# Editing a helical minibinder against ribosomal protein bS16

The target was bS16, a protein of the small ribosomal subunit, from Deinococci. Its binding site spanned several strands, an acidic loop and neighbouring helical segments.

Target sequence: MVKIRLMRMGSMKNPHYRVVVVDGRTKRGGDYIEQIGYYDPRETTNDNLKIDADRAAHWLGNGAQPTDTVVRLFQKTGVAVPGSAQATKRASFKKRQEAQAKA

Starting binder sequence: SLAERIEAYFYRIRRLRRLLRRLVESGASPEAQRRVRNEIDRLFREAMRLQRELYEERQRRAAQ

Predicted starting complex, target first:
Amino acid sequence: MVKIRLMRMGSMKNPHYRVVVVDGRTKRGGDYIEQIGYYDPRETTNDNLKIDADRAAHWLGNGAQPTDTVVRLFQKTGVAVPGSAQATKRASFKKRQEAQAKA
Amino acid sequence: SLAERIEAYFYRIRRLRRLLRRLVESGASPEAQRRVRNEIDRLFREAMRLQRELYEERQRRAAQ
């Protein structure tokens, strides 16, 4: 029900994003619950991505569903995605590939 | 409001990130760059502290 996604800020040519937690029942134009980070893909310095690891872990532990893009950002910053590293990395990976193949 | 204060922190962070970019492009000393980076980190931690407060406030209101 709760999702973690990027919220686009800025212009089409200079986009930057907030990493936000939203209630999946709230439509896209609605308020977000919490901002937990930012991401600026055009920035070339070391500071283009920040995520509060404690808040991310909190929401993931409560069953929040990150988008694929946010999963990649979590991996870049060292935030563990539950069920991906502990049980079986290969099982998680296979499930994701099967879902994509079926789509 | 808490939401406005949080926005102000992220606005300040964006201004500092632009300054950091200029320092990098101009070849400023590693110490000058590190000082700006450390300030960005500090502001981010403070913004997240306020986010927790706002989240707790919203949880109390949602219980009504």

All structures and outcomes described here were computed, and remain predictions that no experiment has checked.

The starting binder laid two helices across the site. From the first, Phe10, Ile13 and Arg17 gathered around target Tyr38, while Leu20 and Arg21 reached target Asp47 and Glu43, respectively. From the second, Phe44, Met48, Gln51 and Tyr55 ran along the target's strands. Each variant was built on the running best, initially this design, and compared with it.

## Arg52 to Asp

Arg52 to Asp rendered the binder far less potent in predicted binding. Binder Arg52, on the second helix, had sat near the like charge of target Arg55, so an acid might have been expected to help. Instead, the variant had no reliable placement on the target. That local contact did not explain the loss, and the starting design was kept.

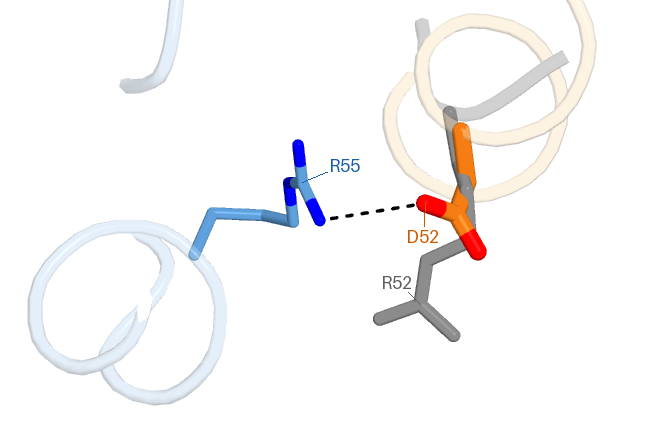
Binder Arg52 to Asp beside target Arg55, with the old side chain gray, the new one orange and target residues blue. Each close-up shows one of several predicted models, with close polar atoms joined by dashes; the text follows the consensus of the predictions, so the two can differ.

## Phe44 to Glu

The prediction for Phe44 to Glu was strongly affinity-reducing. Binder Phe44 had rested against target Gly37, Tyr38 and the stretch from Lys50 to Asp52. Glutamate probably failed to replace that broad ring contact while bringing a charge that is costly to bury. No convincing complex emerged, and the edit was dropped.

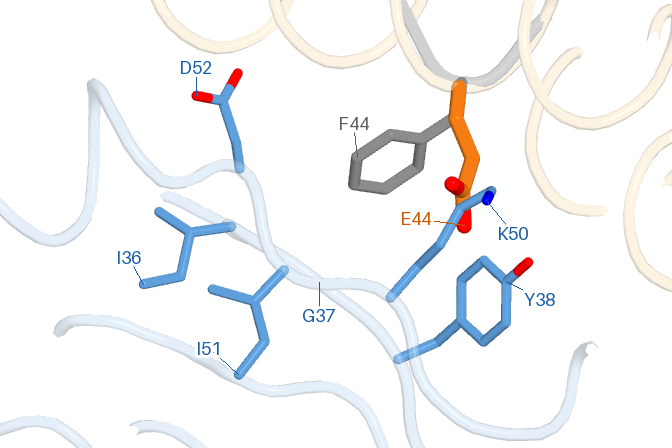
Binder Phe44 to Glu, overlaid on the earlier pose, among target Gly37, Tyr38, Lys50 and Asp52.

## Phe10 to Val

Grafting Phe10 to Val onto the running best greatly loosened its modelled grip. The binder's ring had lain against target Gln35 and Tyr38; with valine, the binding arrangement became uncertain. Valine is also hydrophobic, but it may have been too short to fill the same space. Phe10 stayed.

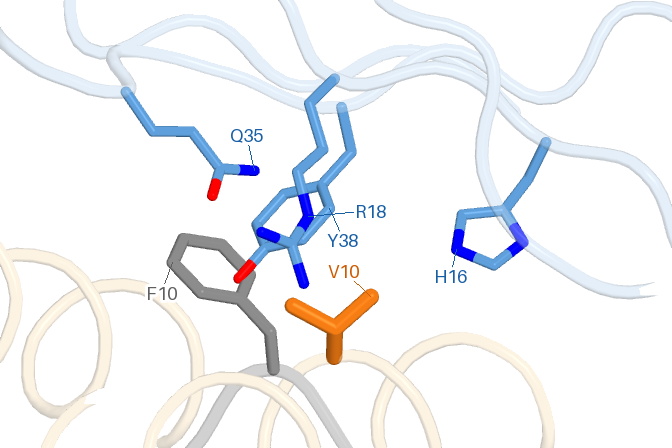
Binder Phe10 to Val near target His16, Arg18, Gln35 and Tyr38.

## Asp41 to Asn and Glu46 to Met

Asp41 to Asn with Glu46 to Met left predicted potency about the same. On the binder's second helix, Asn41 replaced the salt bridge to target Lys50 with a hydrogen bond, suggesting that a neutral polar partner could serve there. Binder position 46 made no persistent target contact with either side chain. Neither edit was carried forward.

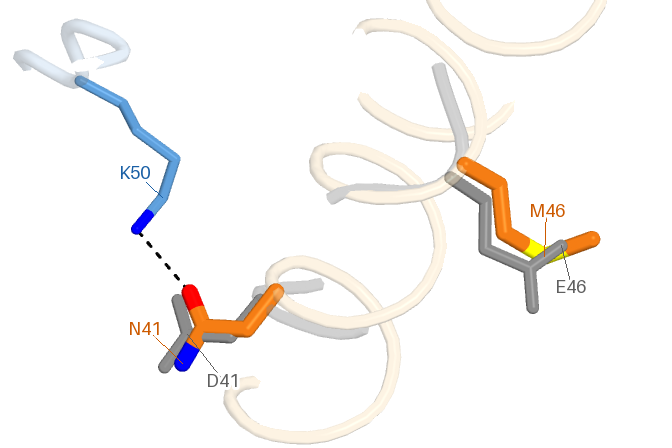
Binder Asp41 to Asn and Glu46 to Met, shown with target Lys50.

## Gln51 to Tyr

Gln51 to Tyr was computed to be sharply affinity-reducing. Binder Gln51 had fitted against target Glu34 and Gln35 and hydrogen-bonded to the latter's backbone. The variant found no clear seat, perhaps because a bulky, rigid ring could not lie so close to the strand. It was set aside.

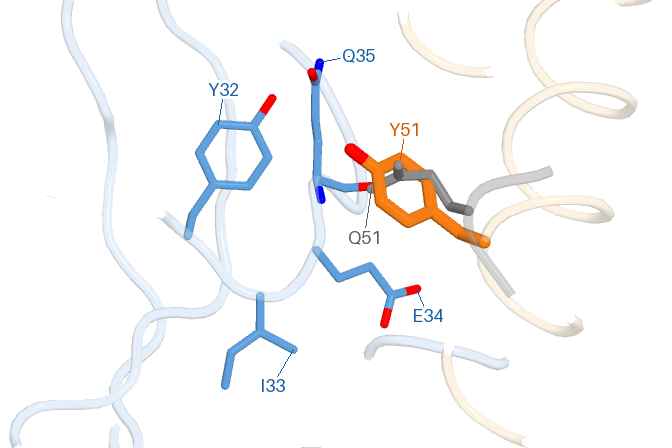
Binder Gln51 to Tyr beside target Tyr32, Ile33, Glu34 and Gln35.

## Gln51 to Met

Introducing Gln51 to Met left the predicted grip essentially unchanged. Methionine kept the packing against target Glu34 and Gln35 but gave up the backbone hydrogen bond. Taken with the tyrosine result, this suggested that a slender, flexible shape mattered more here than the bond. The running best retained Gln51.

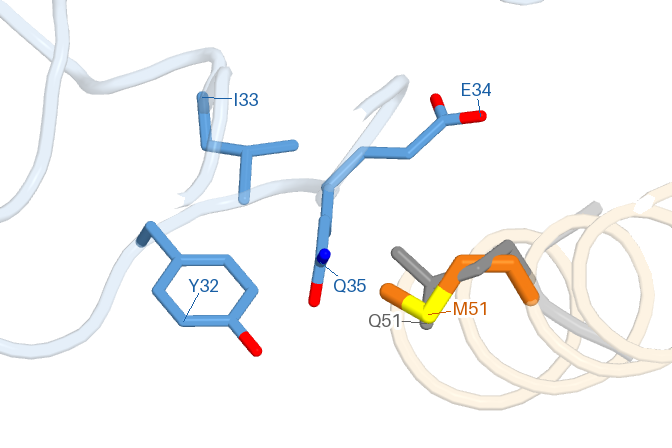
Binder Gln51 to Met beside target Tyr32, Ile33, Glu34 and Gln35.

## Phe44 to Trp and Arg52 to Tyr

Phe44 to Trp with Arg52 to Tyr rendered the binder more potent in prediction. Binder Trp44 covered much the same patch, exchanging target Ile51 for Ile36 and adding a hydrogen bond to target Asp52. Binder Tyr52 made no lasting contact, but removed a positive charge near target Arg55.

The first helix's contacts changed too: Glu7 gained a hydrogen bond to target Tyr32, Phe10 and Ile13 left target Tyr38, and Arg17 lost its bond to the backbone of target Asp47. Either edit could have supplied the gain, and both entered the new running best.

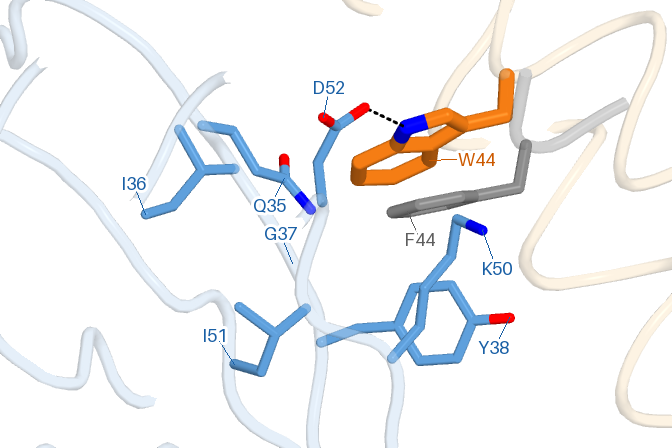
Binder Phe44 to Trp among target Ile36, Gly37, Tyr38, Lys50, Ile51 and Asp52.

## Val24 to Met

The prediction for Val24 to Met was affinity-reducing. On the first helix, methionine kept valine's contact with target Thr45 and also reached Asn46. Binder Phe10 and Ile13 regained target Tyr38, and binder Arg17 gained a backbone hydrogen bond with target Asn46. However, binder Glu7, Arg14 and Leu20 lost their respective contacts with target Tyr32, Asp40 and Asp47. Those losses may have outweighed the gains, and Val24 stayed.

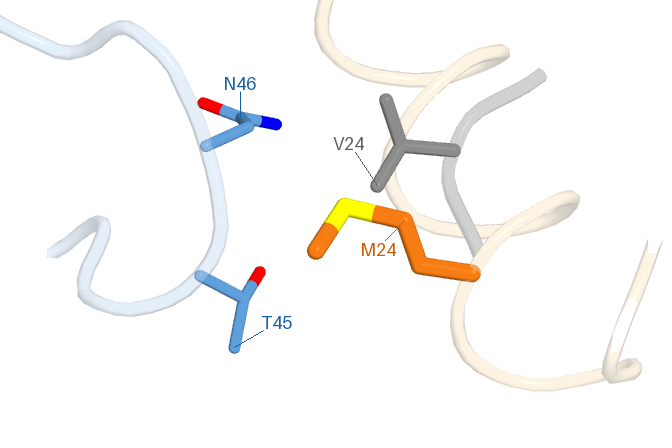
Binder Val24 to Met next to target Thr45 and Asn46.

## Phe10 to Leu and Arg37 to Leu

Grafting Phe10 to Leu and Arg37 to Leu onto the running best severely weakened its predicted hold. Binder Phe10 had touched target Gln35, while Arg37, on the second helix, had formed a salt bridge with target Asp47. Losing the ring, the charge or both could explain why no dependable complex remained. The pair was discarded.

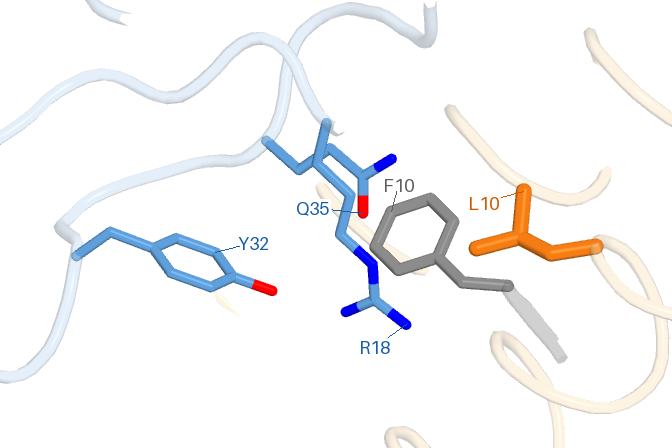
Binder Phe10 to Leu near target Arg18, Tyr32 and Gln35.

## Arg17 to Leu and Met48 to Thr

Arg17 to Leu with Met48 to Thr made predicted binding far less potent. Binder Arg17 had leaned on target Tyr38 and paired with target Asp40, whereas binder Met48 had only grazed target Glu34, Gln35, Asp52 and Arg55. The variant could not be placed reliably. Leucine removed a charge and threonine suits helices poorly, but their effects could not be separated. Neither was kept.

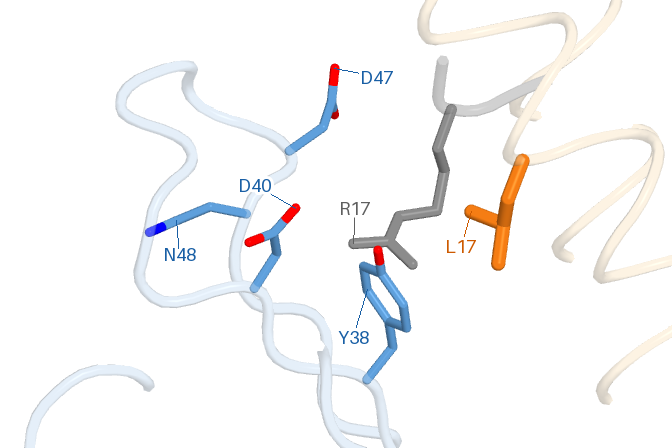
Binder Arg17 to Leu near target Tyr38, Asp40, Asp47 and Asn48.

## Ile40 to Asn and Trp44 to Ser

Together, Ile40 to Asn and Trp44 to Ser were modelled as strongly affinity-reducing. Binder Ile40 had merely brushed target Tyr38, but Trp44 had covered the patch around target Gly37 and Lys50. Small polar replacements probably stripped too much packing surface from the second helix, echoing Phe44 to Glu. The variant lacked a settled binding mode and was dropped.

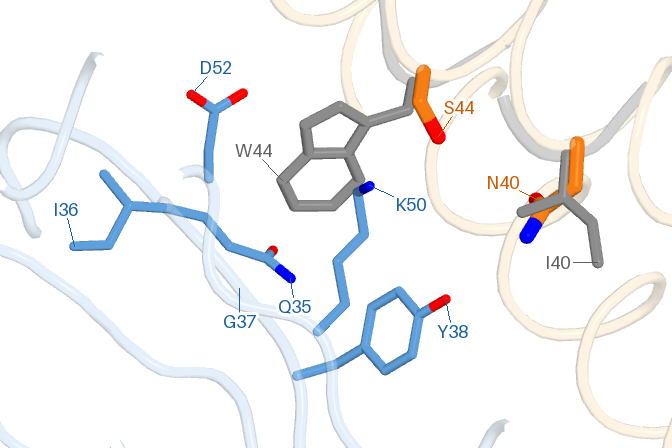
Binder Trp44 to Ser and Ile40 to Asn, overlaid on the earlier pose, near target Gly37, Tyr38, Lys50 and Asp52.

## Phe10 to Tyr

Adding Phe10 to Tyr to the running best greatly loosened its computed grip. Binder Phe10 had rested on target Gln35, and one extra hydroxyl left the docking unresolved. Since valine had also fared badly, the position seemed sensitive to both shape and polarity, although the contacts revealed no specific clash. Phe10 was retained.

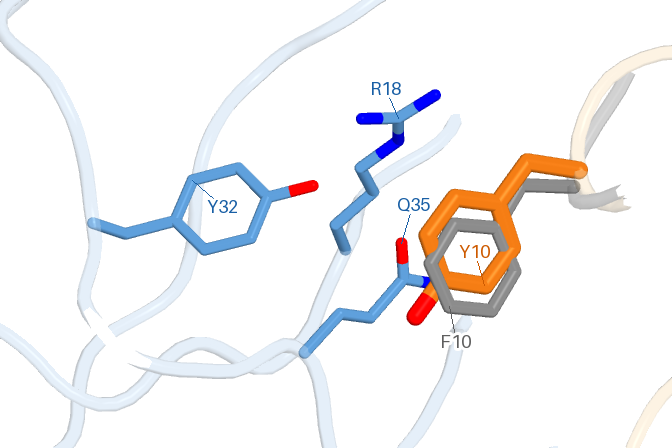
Binder Phe10 to Tyr, overlaid on the earlier pose, near target Arg18, Tyr32 and Gln35.

## Arg21 to Val

Arg21 to Val rendered the binder much less potent in prediction. Binder Arg21 had lain along target Glu43 in the acidic loop and formed a salt bridge with it. Valine offered neither the reach nor the charge, a plausible reason why no well-defined complex appeared. The edit was not adopted.

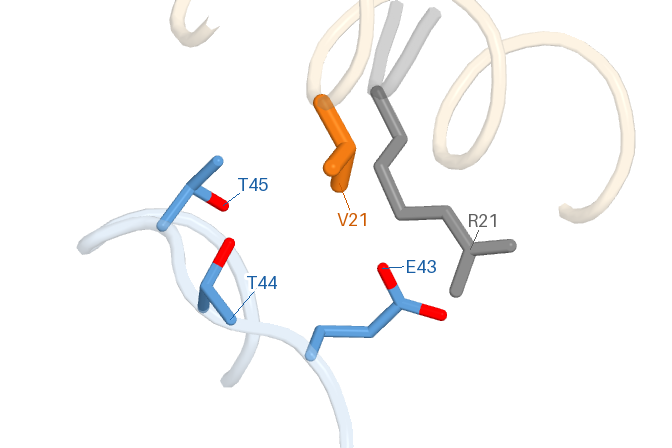
Binder Arg21 to Val beside target Glu43, Thr44 and Thr45.

## Arg17 to Val

The prediction for Arg17 to Val was affinity-enhancing. Binder Arg17 had contacted target Tyr38 and formed a salt bridge with Asp40; valine instead nestled against target Glu43, Asp47 and Asn48. Binder Phe10 and Ile13 returned to target Tyr38, and binder Arg14 traded its salt bridge with target Asp40 for a hydrogen bond to His16. Binder Glu7 lost its bond to target Tyr32, and binder Val24 left target Thr45.

A compact side chain may have let the first helix sit more snugly, making up for the lost charge pairs. The earlier leucine variant had also changed Met48, so it had not shown that arginine was required. Val17 joined the running best.

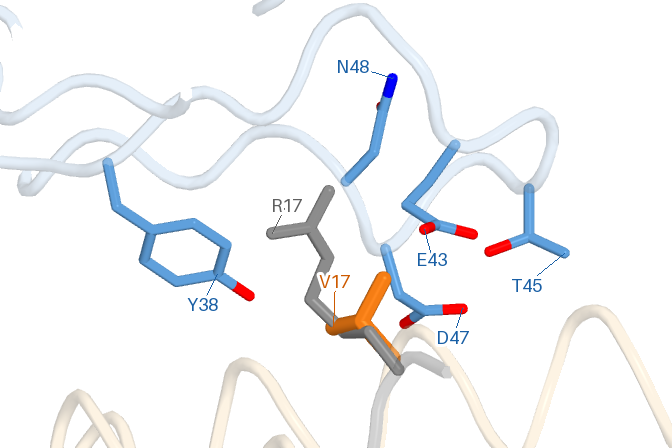
Binder Arg17 to Val, with the old binder overlaid on the new pose, among target Tyr38, Glu43, Asp47 and Asn48.

## Arg14 to Asn and Tyr55 to Glu

Grafting on Arg14 to Asn and Tyr55 to Glu drastically loosened the predicted grip. Binder Arg14 had packed against and hydrogen-bonded to target His16, while binder Tyr55 had met target Ile33, Glu34 and Trp59. Asparagine may have fallen short, or glutamate may have been unwelcome beside hydrophobic residues and another acid. No trustworthy arrangement was found, and both edits were dropped.

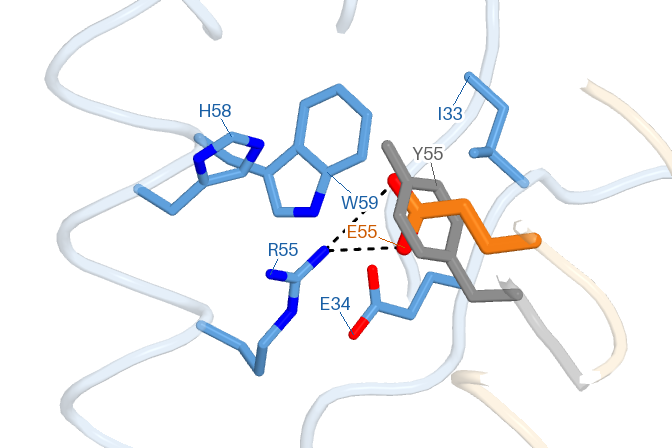
Binder Tyr55 to Glu near target Ile33, Glu34, Arg55, His58 and Trp59.

## Leu20 to Tyr and Arg21 to Gln

Leu20 to Tyr with Arg21 to Gln left the binder far less potent in the model. Binder Leu20 had sat against target Thr45 and Asp47, beside the salt bridge from binder Arg21 to target Glu43. Added bulk, lost charge or both may have disturbed this region, leaving the binder's placement in doubt. The running best stood.

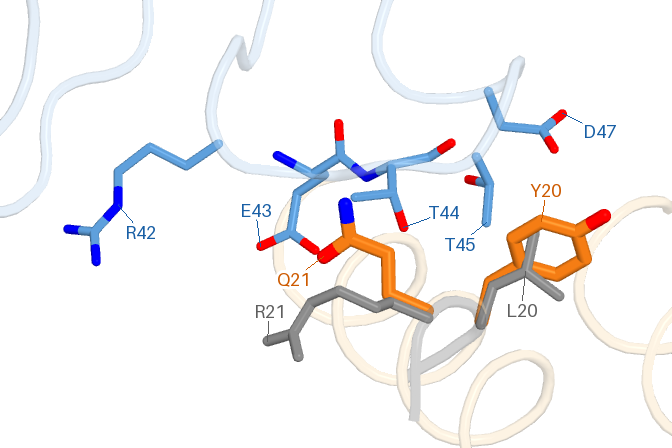
Binder Arg21 to Gln and Leu20 to Tyr, overlaid on the earlier pose, beside target Glu43, Thr45 and Asp47.

## Trp44 to Phe

Trp44 to Phe was computed to be affinity-enhancing. Both rings contacted target Gly37, Tyr38, Lys50, Ile51 and Asp52, and tryptophan's earlier hydrogen bond was already absent. Binder Ile40 gained packing against target Lys50, while binder Tyr55 lost touch with target Glu34. The smaller ring may have fitted more comfortably, though these contacts barely explained the gain.

Phe44 was restored in the running best. This hinted that Tyr52 had driven the earlier paired improvement, but Val17 had since changed the setting.

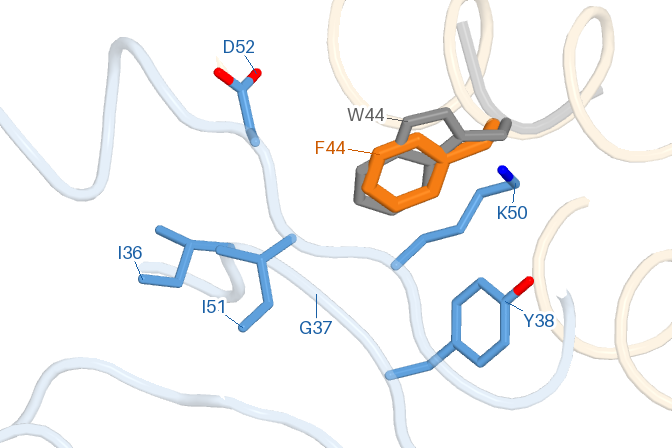
Binder Trp44 to Phe among target Gly37, Tyr38, Lys50, Ile51 and Asp52.

## Leu20 to Glu

Placing Leu20 to Glu on the running best greatly weakened its predicted grip. Binder Leu20 had contacted target Thr45 and Asp47, so glutamate brought a negative charge to an already acidic surface. Repulsion and lost packing probably explained the absence of a clear bound arrangement. Leu20 was kept.

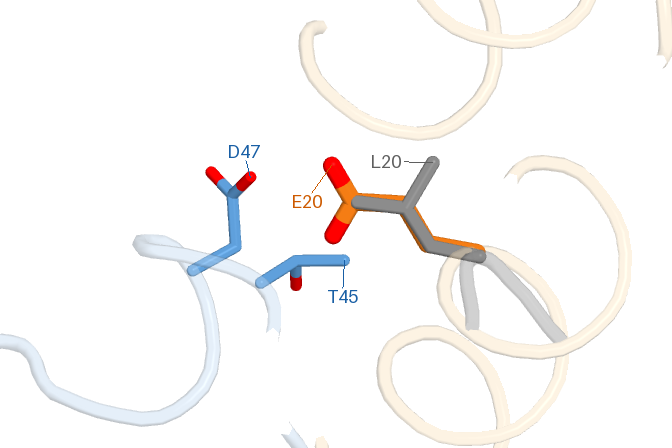
Binder Leu20 to Glu, overlaid on the earlier pose, beside target Thr45 and Asp47.

## The final design and what the target wants

The overall best design was: SLAERIEAYFYRIRRLVRLLRRLVESGASPEAQRRVRNEIDRLFREAMRLQYELYEERQRRAAQ

It differed from the start only by Arg17 to Val and Arg52 to Tyr, yet was predicted to bind far better, with a confidently modelled interface. In that complex, binder Val17 also touched target Tyr38, and binder Tyr52 rested against target Arg55.

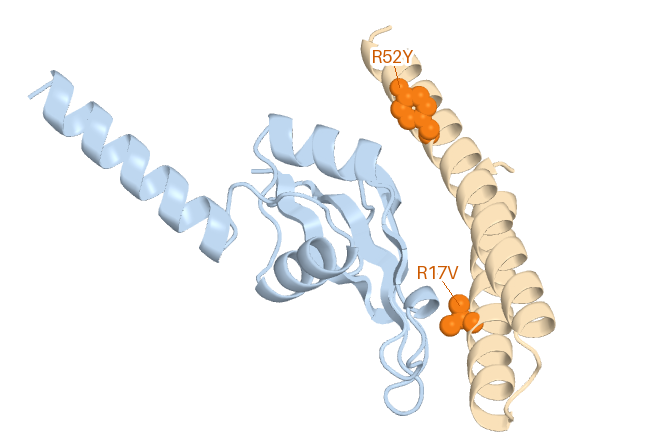
The whole final complex, with the target pale blue, the binder pale orange and side chains that differ from the start as orange spheres.

Over the target's strands, the predictions favored phenylalanine at binder positions 10 and 44, both against target Tyr38. Position 10 accepted neither valine nor tyrosine, while position 44 accommodated tryptophan but not glutamate. Binder position 51 suited a flexible glutamine or methionine rather than tyrosine, and position 41 could meet target Lys50 with aspartate or asparagine.

Around the acidic loop, the predictions favored a binder with compact valines at 17 and 24, leucine at 20 and a long, positive arginine at 21. Tyrosine was the apparent preference at binder position 52. Binder Arg14, Arg37, Ile40, Met48 and Tyr55 also lined the interface and seemed worth preserving, though each was changed only alongside another edit.

Overall, the predictions favored closely fitted hydrophobic side chains supported by selected charge pairs. They argued against shrinking the central aromatic residues, removing the charge opposite target Glu43, or placing acids at binder positions 20, 44 or 52.